The target is an archaeal KEOPS complex subunit: MPEASTTIDIHYEDSKTARSIMEAISPDNLDAPEGIDVAAKVEGNTLKISISCSRDIGSLLSTVDDLLSCIQAAESAIDKIEK

The starting binder is a nanobody, numbered sequentially along its chain: QVQLVESGGGLVQAGGSLRLSCAASGRTSSIVQMGWFRQAQGKEREFVATIDLSDGSTYYTNSVKGRFTISRDDATNTVYLQMNSLKPEDTAIYYCAASNIDVPLRPGREKRYKYWGQGTQVTVSS

All structures here are computed, and every verdict on binding is a prediction drawn from a modelled interface, not a measurement.

## Round 1

Would Arg27→Asn + Asn100→Thr tighten or loosen the grip on the target? Loosen it, the prediction says. Neither the start nor this variant, altered in binding loops CDR1 and CDR3, docks convincingly, so contacts cannot explain why. The start remains the reference.

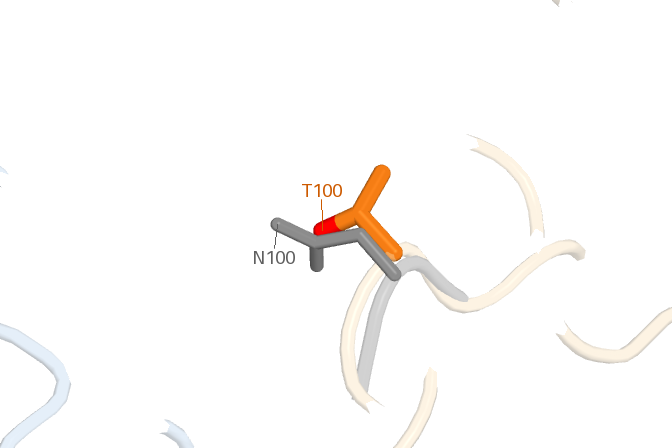
Asn100→Thr, with the old binder laid onto the new pose and no target residue near enough to draw (old side chains gray, new orange, target residues blue throughout). Only one of the repeated predictions is pictured each time, with dashes for its possible hydrogen bonds; the discussion ignores those that don't recur across predictions.

## Round 2

Is it true that Asn100→His + Arg112→Phe would impair recognition? Not true; predicted recognition improves greatly. A credible pose appears. In CDR3, His100 lies against the target's Ile10, His11 and Tyr12, pairs backbones with His11 and hydrogen-bonds to Glu75. Phe112 covers the target's helical Leu68, a natural partner for a nonpolar ring. Both changes enter the reference.

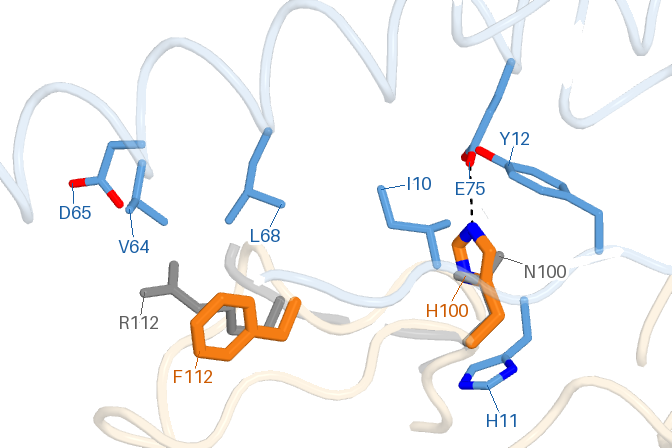
Asn100→His + Arg112→Phe near target Ile10, His11, Tyr12, Leu68 and Glu75.

## Round 3

Does Thr28→Ile + Phe112→Leu make the binder less effective? Yes, far less in the model. Thr28, in CDR1, only grazes the target's Glu13, while Phe112 rests on its Leu68. The variant has no reliable pose, perhaps because leucine offers less surface than the ring.

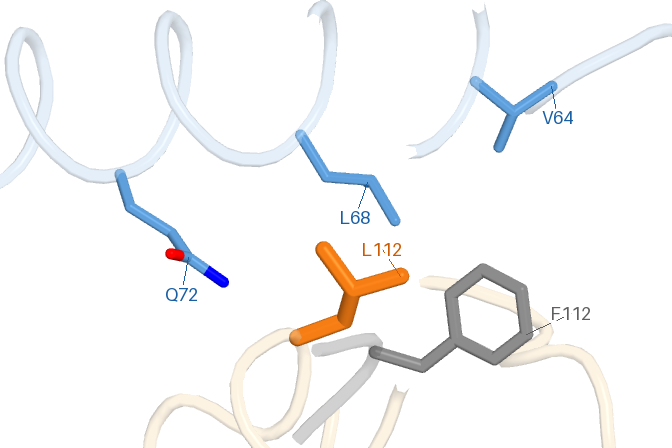
Phe112→Leu laid onto the earlier pose, near target Val64, Leu68 and Gln72.

## Round 4

Would Ser29→Arg + His100→Asp tighten or loosen the hold? Loosen it sharply, by prediction. Docking becomes uncertain, leaving neither Ser29's hydrogen bond to the target's Glu13 nor His100's contacts. Aspartate would bring a negative charge toward the target's Glu75, a plausible liability.

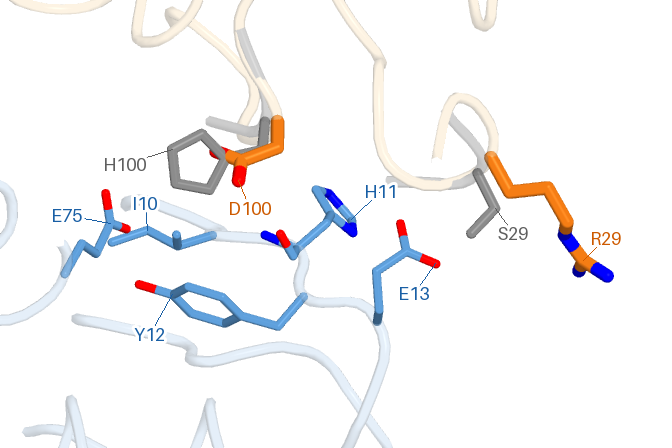
Ser29→Arg + His100→Asp laid onto the earlier pose, near target His11, Glu13 and Glu75.

## Round 5

Is it true that Val103→Leu + Pro104→Ser would impair recognition? No; computed recognition improves greatly. These CDR3 positions actually touch less: 103 trades packing on the target's Ile8 for a brush with Leu68, and 104 gives up faint contact with Thr6 and Thr7. However, the binder's Arg106 gains a salt bridge to the target's Asp65, which Phe112 now also meets. Removing a rigid proline may let the loop settle differently. This becomes the reference.

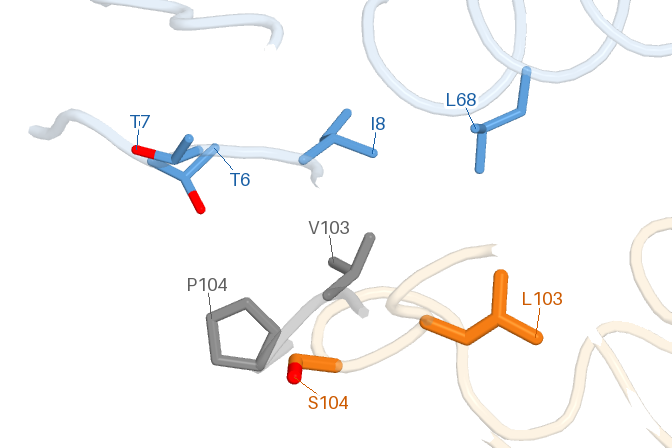
Val103→Leu + Pro104→Ser near target Thr6, Thr7, Ile8 and Leu68.

## Round 6

Does Asp52→Thr + Ser57→Asn + Leu105→Ile make the binder less effective? No, it is predicted to be more effective. The two CDR2 positions make no lasting target contact before or after. In CDR3, Ile105 keeps leucine's contacts with the target's Thr6 and Leu61 and adds Leu60 and Val64. Its branching may suit this nonpolar patch, though its contribution is not isolated. All three changes carry forward.

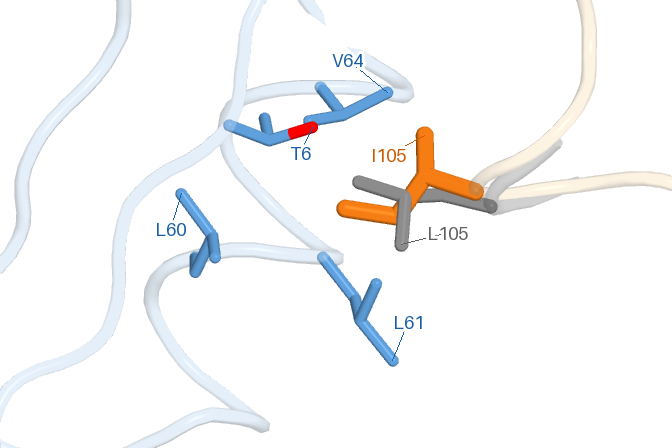
Leu105→Ile among target Thr6, Leu60, Leu61 and Val64.

## Round 7

Would Asp102→Pro + Ile105→Tyr + Phe112→Leu tighten or loosen the grip? Loosen it greatly, the model suggests. No dependable pose remains. Asp102 pairs its backbone with the target's Asp9, and proline lacks the amide hydrogen such pairing often needs. Tyrosine may also crowd the patch Ile105 fills, while Phe112's ring is lost.

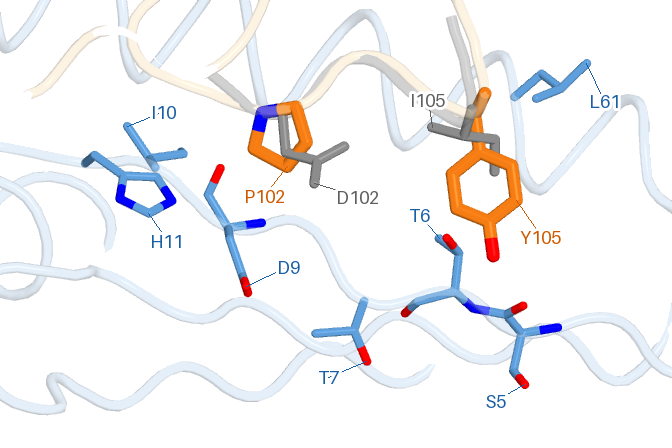
Asp102→Pro + Ile105→Tyr laid onto the earlier pose, near target Thr6, Asp9 and Leu61.

## Round 8

Is it true that Ser30→Ala + Arg106→Lys would impair recognition? True, predicted recognition suffers. In CDR1, Ala30 still sits against the target's His11 and Tyr12 but, lacking a hydroxyl, bonds to Glu13 only through its backbone. Lys106 keeps the salt bridge to the target's Asp65 but loses arginine's packing on Leu61, suggesting that charge alone may not suffice.

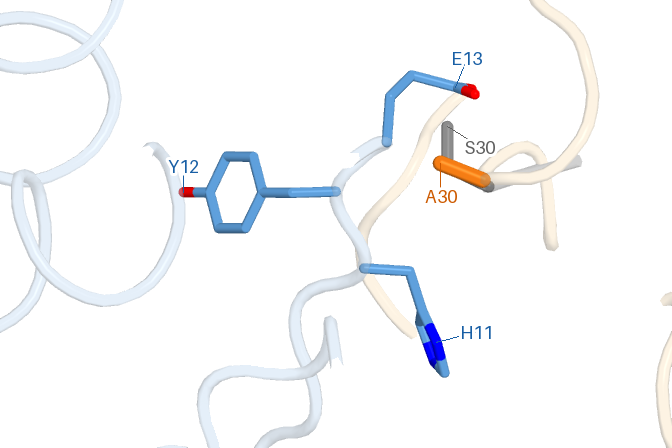
Ser30→Ala beside target His11, Tyr12 and Glu13.

## Round 9

Does Leu103→Thr + Arg109→Ser + Phe112→Arg make the binder less effective? Yes, much less by prediction. Thr103 gains contacts with the target's Thr7 and Ile8, but Ser109, also in CDR3, cannot keep the salt bridge to Asp65. Arg112 only skims the target's Leu68, where phenylalanine spans Asp65, Leu68 and Gln72. The lost helix coverage probably outweighs the gains.

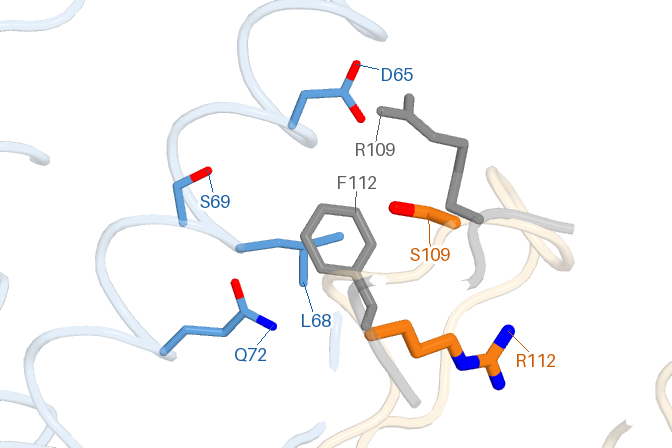
Arg109→Ser + Phe112→Arg near target Asp65, Leu68, Ser69 and Gln72.

## Round 10

Would His100→Lys + Ile101→Leu tighten or loosen the hold? Loosen it severely, in the computation. The variant finds no trustworthy pose. The reference's Ile101 bridges the target's strand Ile10 and helix Leu68, next to His100. Lysine could complement the target's Glu75 and leucine is still nonpolar, so shape may be what matters here.

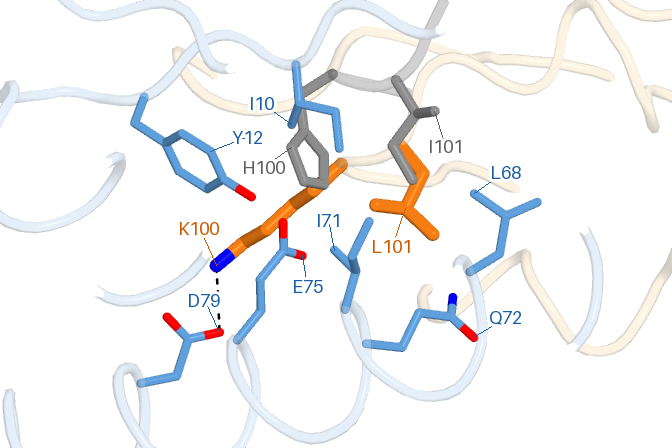
His100→Lys + Ile101→Leu with target Ile10, Tyr12, Leu68 and Glu75.

## Round 11

Is it true that Ser30→Arg + Phe112→His would impair recognition? True, and the predicted loss is large. Arg30 touches the target's Glu13 without serine's hydrogen bond and leaves Tyr12. His112 keeps the target's Leu68 and bonds to Asp65 but drops Gln72. The binder's Ser29 and Lys111 also lose hydrogen bonds, suggesting that both loops sit less well.

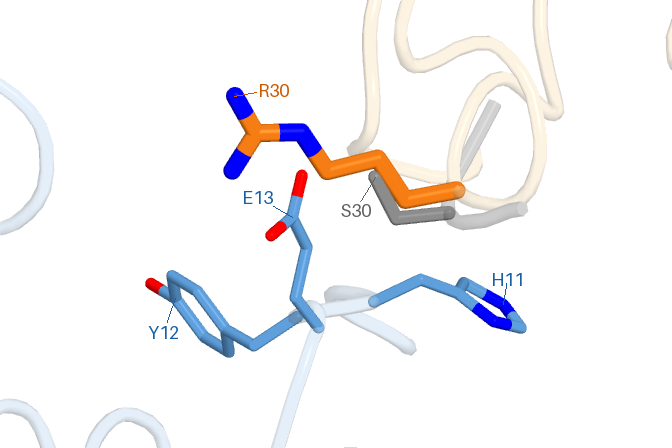
Ser30→Arg beside target His11, Tyr12 and Glu13.

## Round 12

Does Ser30→Tyr + Leu103→Asp + Ile105→Phe make the binder less effective? Yes, far less as modelled. Tyr30 leans on the target's Glu13 instead of bonding to it, and Phe105 misses Val64. Asp103 gains a hydrogen bond to the target's Thr6, evidently without compensating. Bulky rings may fit poorly at 30 and 105.

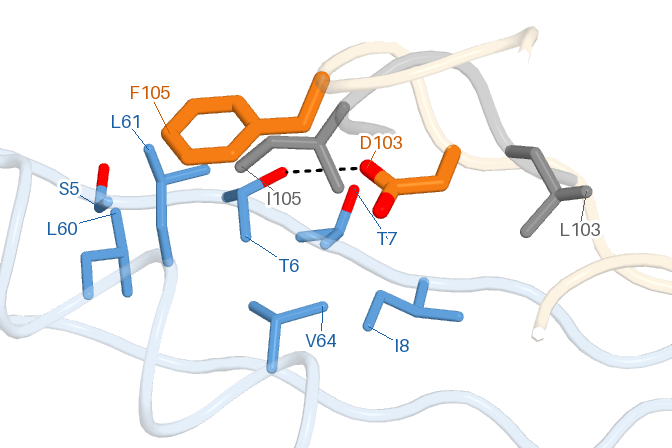
Leu103→Asp + Ile105→Phe near target Thr6, Ile8, Leu61 and Val64.

## Round 13

Would His100→Val + Ile101→Leu tighten or loosen the grip? Loosen it greatly, according to the prediction. Again the binder has no convincing placement. Valine cannot supply histidine's side-chain hydrogen bond to the target's Glu75, but Leu101, shared with round 10, could equally be responsible.

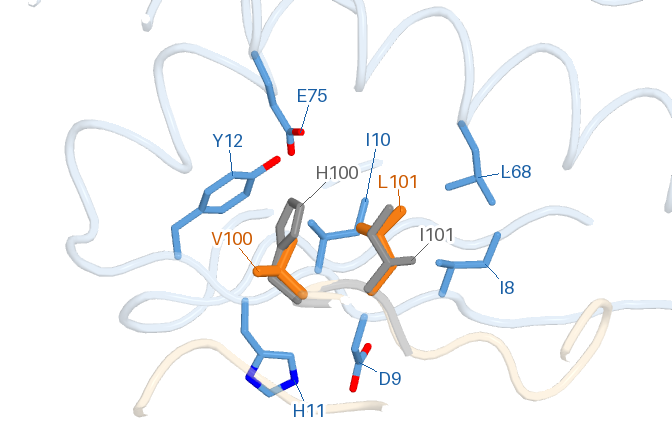
His100→Val + Ile101→Leu laid onto the earlier pose, near target Ile10, His11, Leu68 and Glu75.

## Round 14

Is it true that Ile101→Tyr + Asp102→Thr would impair recognition? True; computed recognition falls steeply. Tyr101 keeps the target's Ile10 and Leu68 and adds Ile71 and a bond to Glu75. Thr102 keeps the backbone pairing and bonds to the target's His11. Yet Ile105 loses the target's Val64 and Arg106 its salt bridge, so the larger ring may displace the rest of CDR3.

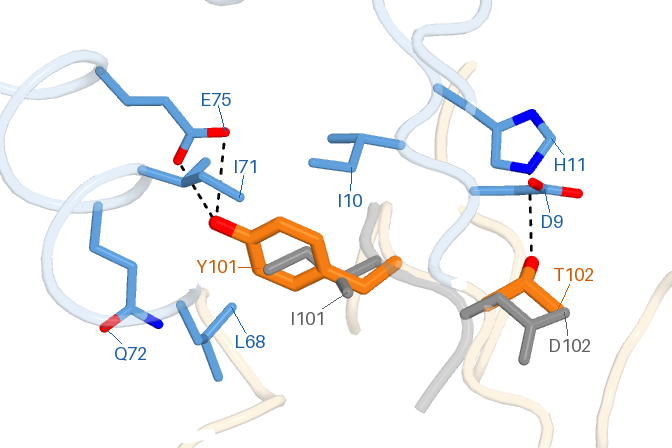
Ile101→Tyr + Asp102→Thr near target Asp9, Ile10, His11, Leu68 and Glu75.

## Round 15

Does Arg109→Val + Lys111→Arg make the binder less effective? No; it is predicted to be about equally effective. Arg111 reproduces lysine's hydrogen bonds from CDR3 to the target's Ser69 and Gln72. Val109 gives up the salt bridge to the target's Asp65, which may be dispensable while Arg106 serves the same partner. The reference stays unchanged.

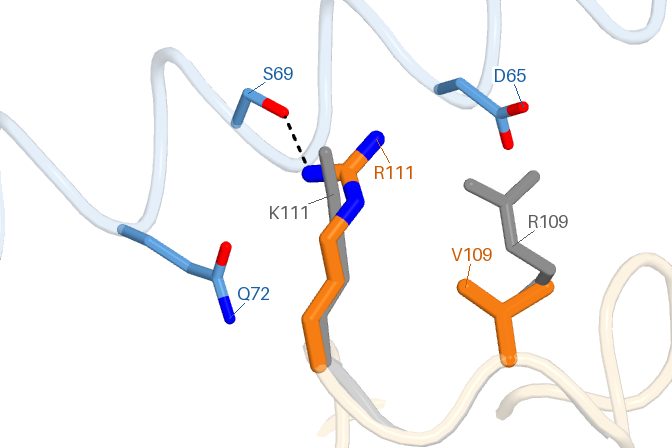
Arg109→Val + Lys111→Arg near target Asp65, Ser69 and Gln72.

## Round 16

Would Arg27→Asp + Phe112→Leu tighten or loosen the hold? Loosen it substantially, the model says. Where arginine brushes the target's Glu13, Asp27 brings a like charge close, and the binder's Ser29 and Ser30 lose their bonds to it. Leu112 hardly reaches the target's Leu68. Both repulsion and lost packing are plausible causes.

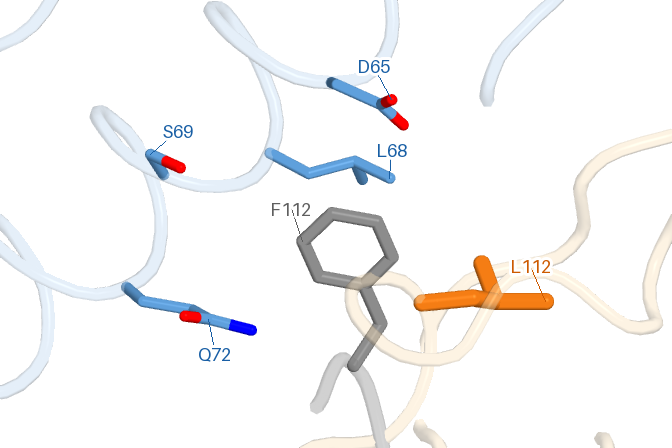
Phe112→Leu near target Asp65, Leu68, Ser69 and Gln72.

## Round 17

Is it true that Arg27→Asn + Leu103→Phe + Arg106→Val would impair recognition? True, with a large predicted drop. Asn27 bonds to the target's Glu13, but both CDR1 serines let go of it. Phe103 merely grazes the target's Thr7, and short, neutral Val106 loses both Leu61 and Asp65, probably a costly exchange.

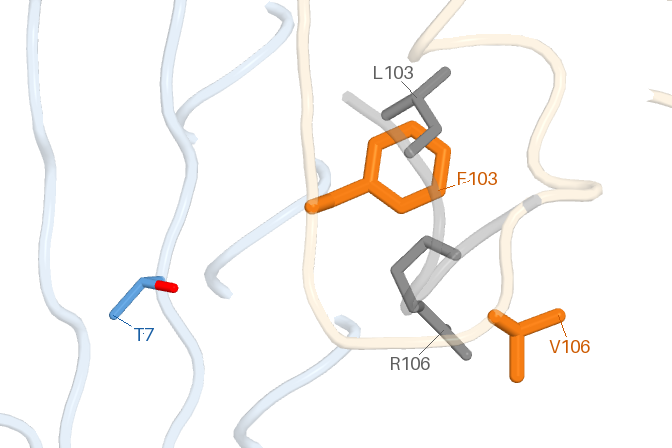
Leu103→Phe + Arg106→Val, with the old binder laid onto the new pose, near target Thr7.

## Round 18

Does Arg27→Lys + Asp102→Val + Arg106→Trp make the binder less effective? Yes, it is expected to be far less effective. Lys27 rests against the target's Glu13, and Val102 keeps the backbone pairing with Asp9 but not the packing. Trp106 retains the target's Leu61 but cannot form the Asp65 salt bridge. The binder's Ile101, Ile105 and Phe112 each lose a helix contact, suggesting a shifted loop.

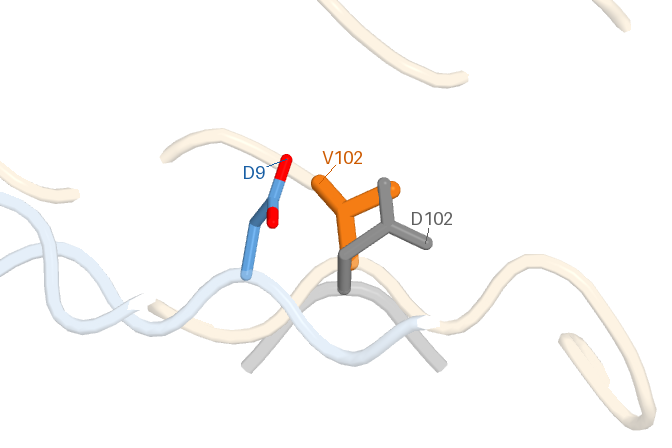
Asp102→Val beside target Asp9.

## What does this target want from a binder?

The best design is that of round 6, with a confident modelled interface and far better predicted binding than the start: QVQLVESGGGLVQAGGSLRLSCAASGRTSSIVQMGWFRQAQGKEREFVATITLSDGNTYYTNSVKGRFTISRDDATNTVYLQMNSLKPEDTAIYYCAASHIDLSIRPGREKFYKYWGQGTQVTVSS

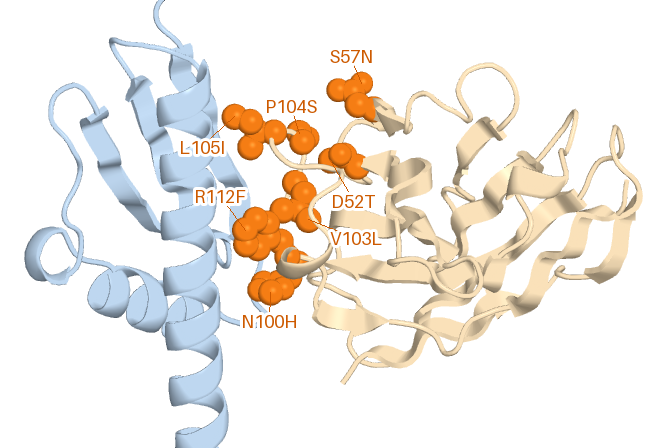
The final complex, target pale blue and binder pale orange, with side chains that differ from the start as orange spheres.

The predictions favor a CDR3 that spans the target's strand and helices, although changes always come in groups, so individual roles are inferred. Along the strand, binder positions 100 and 102 pair backbones with His11 and Asp9, and histidine at 100 also bonds to the target's Glu75. The nonpolar surface suits isoleucine at 101 against Ile10 and Leu68, isoleucine at 105 against Leu60, Leu61 and Val64, and phenylalanine at 112 over Leu68.

The target's acidic residues suit arginine at 106 for Asp65, lysine at 114 for Asp79, and small serines at 29 and 30 for Glu13. Position 111 accepts lysine or arginine, and the charge at 109 appears optional.

The predictions disfavor bulky replacements at 30, 101 and 105, proline at 102, acids facing the target's Glu13 or Glu75, and giving up His100, Arg106 or Phe112. New contacts seem to help little when they come at the expense of these established ones.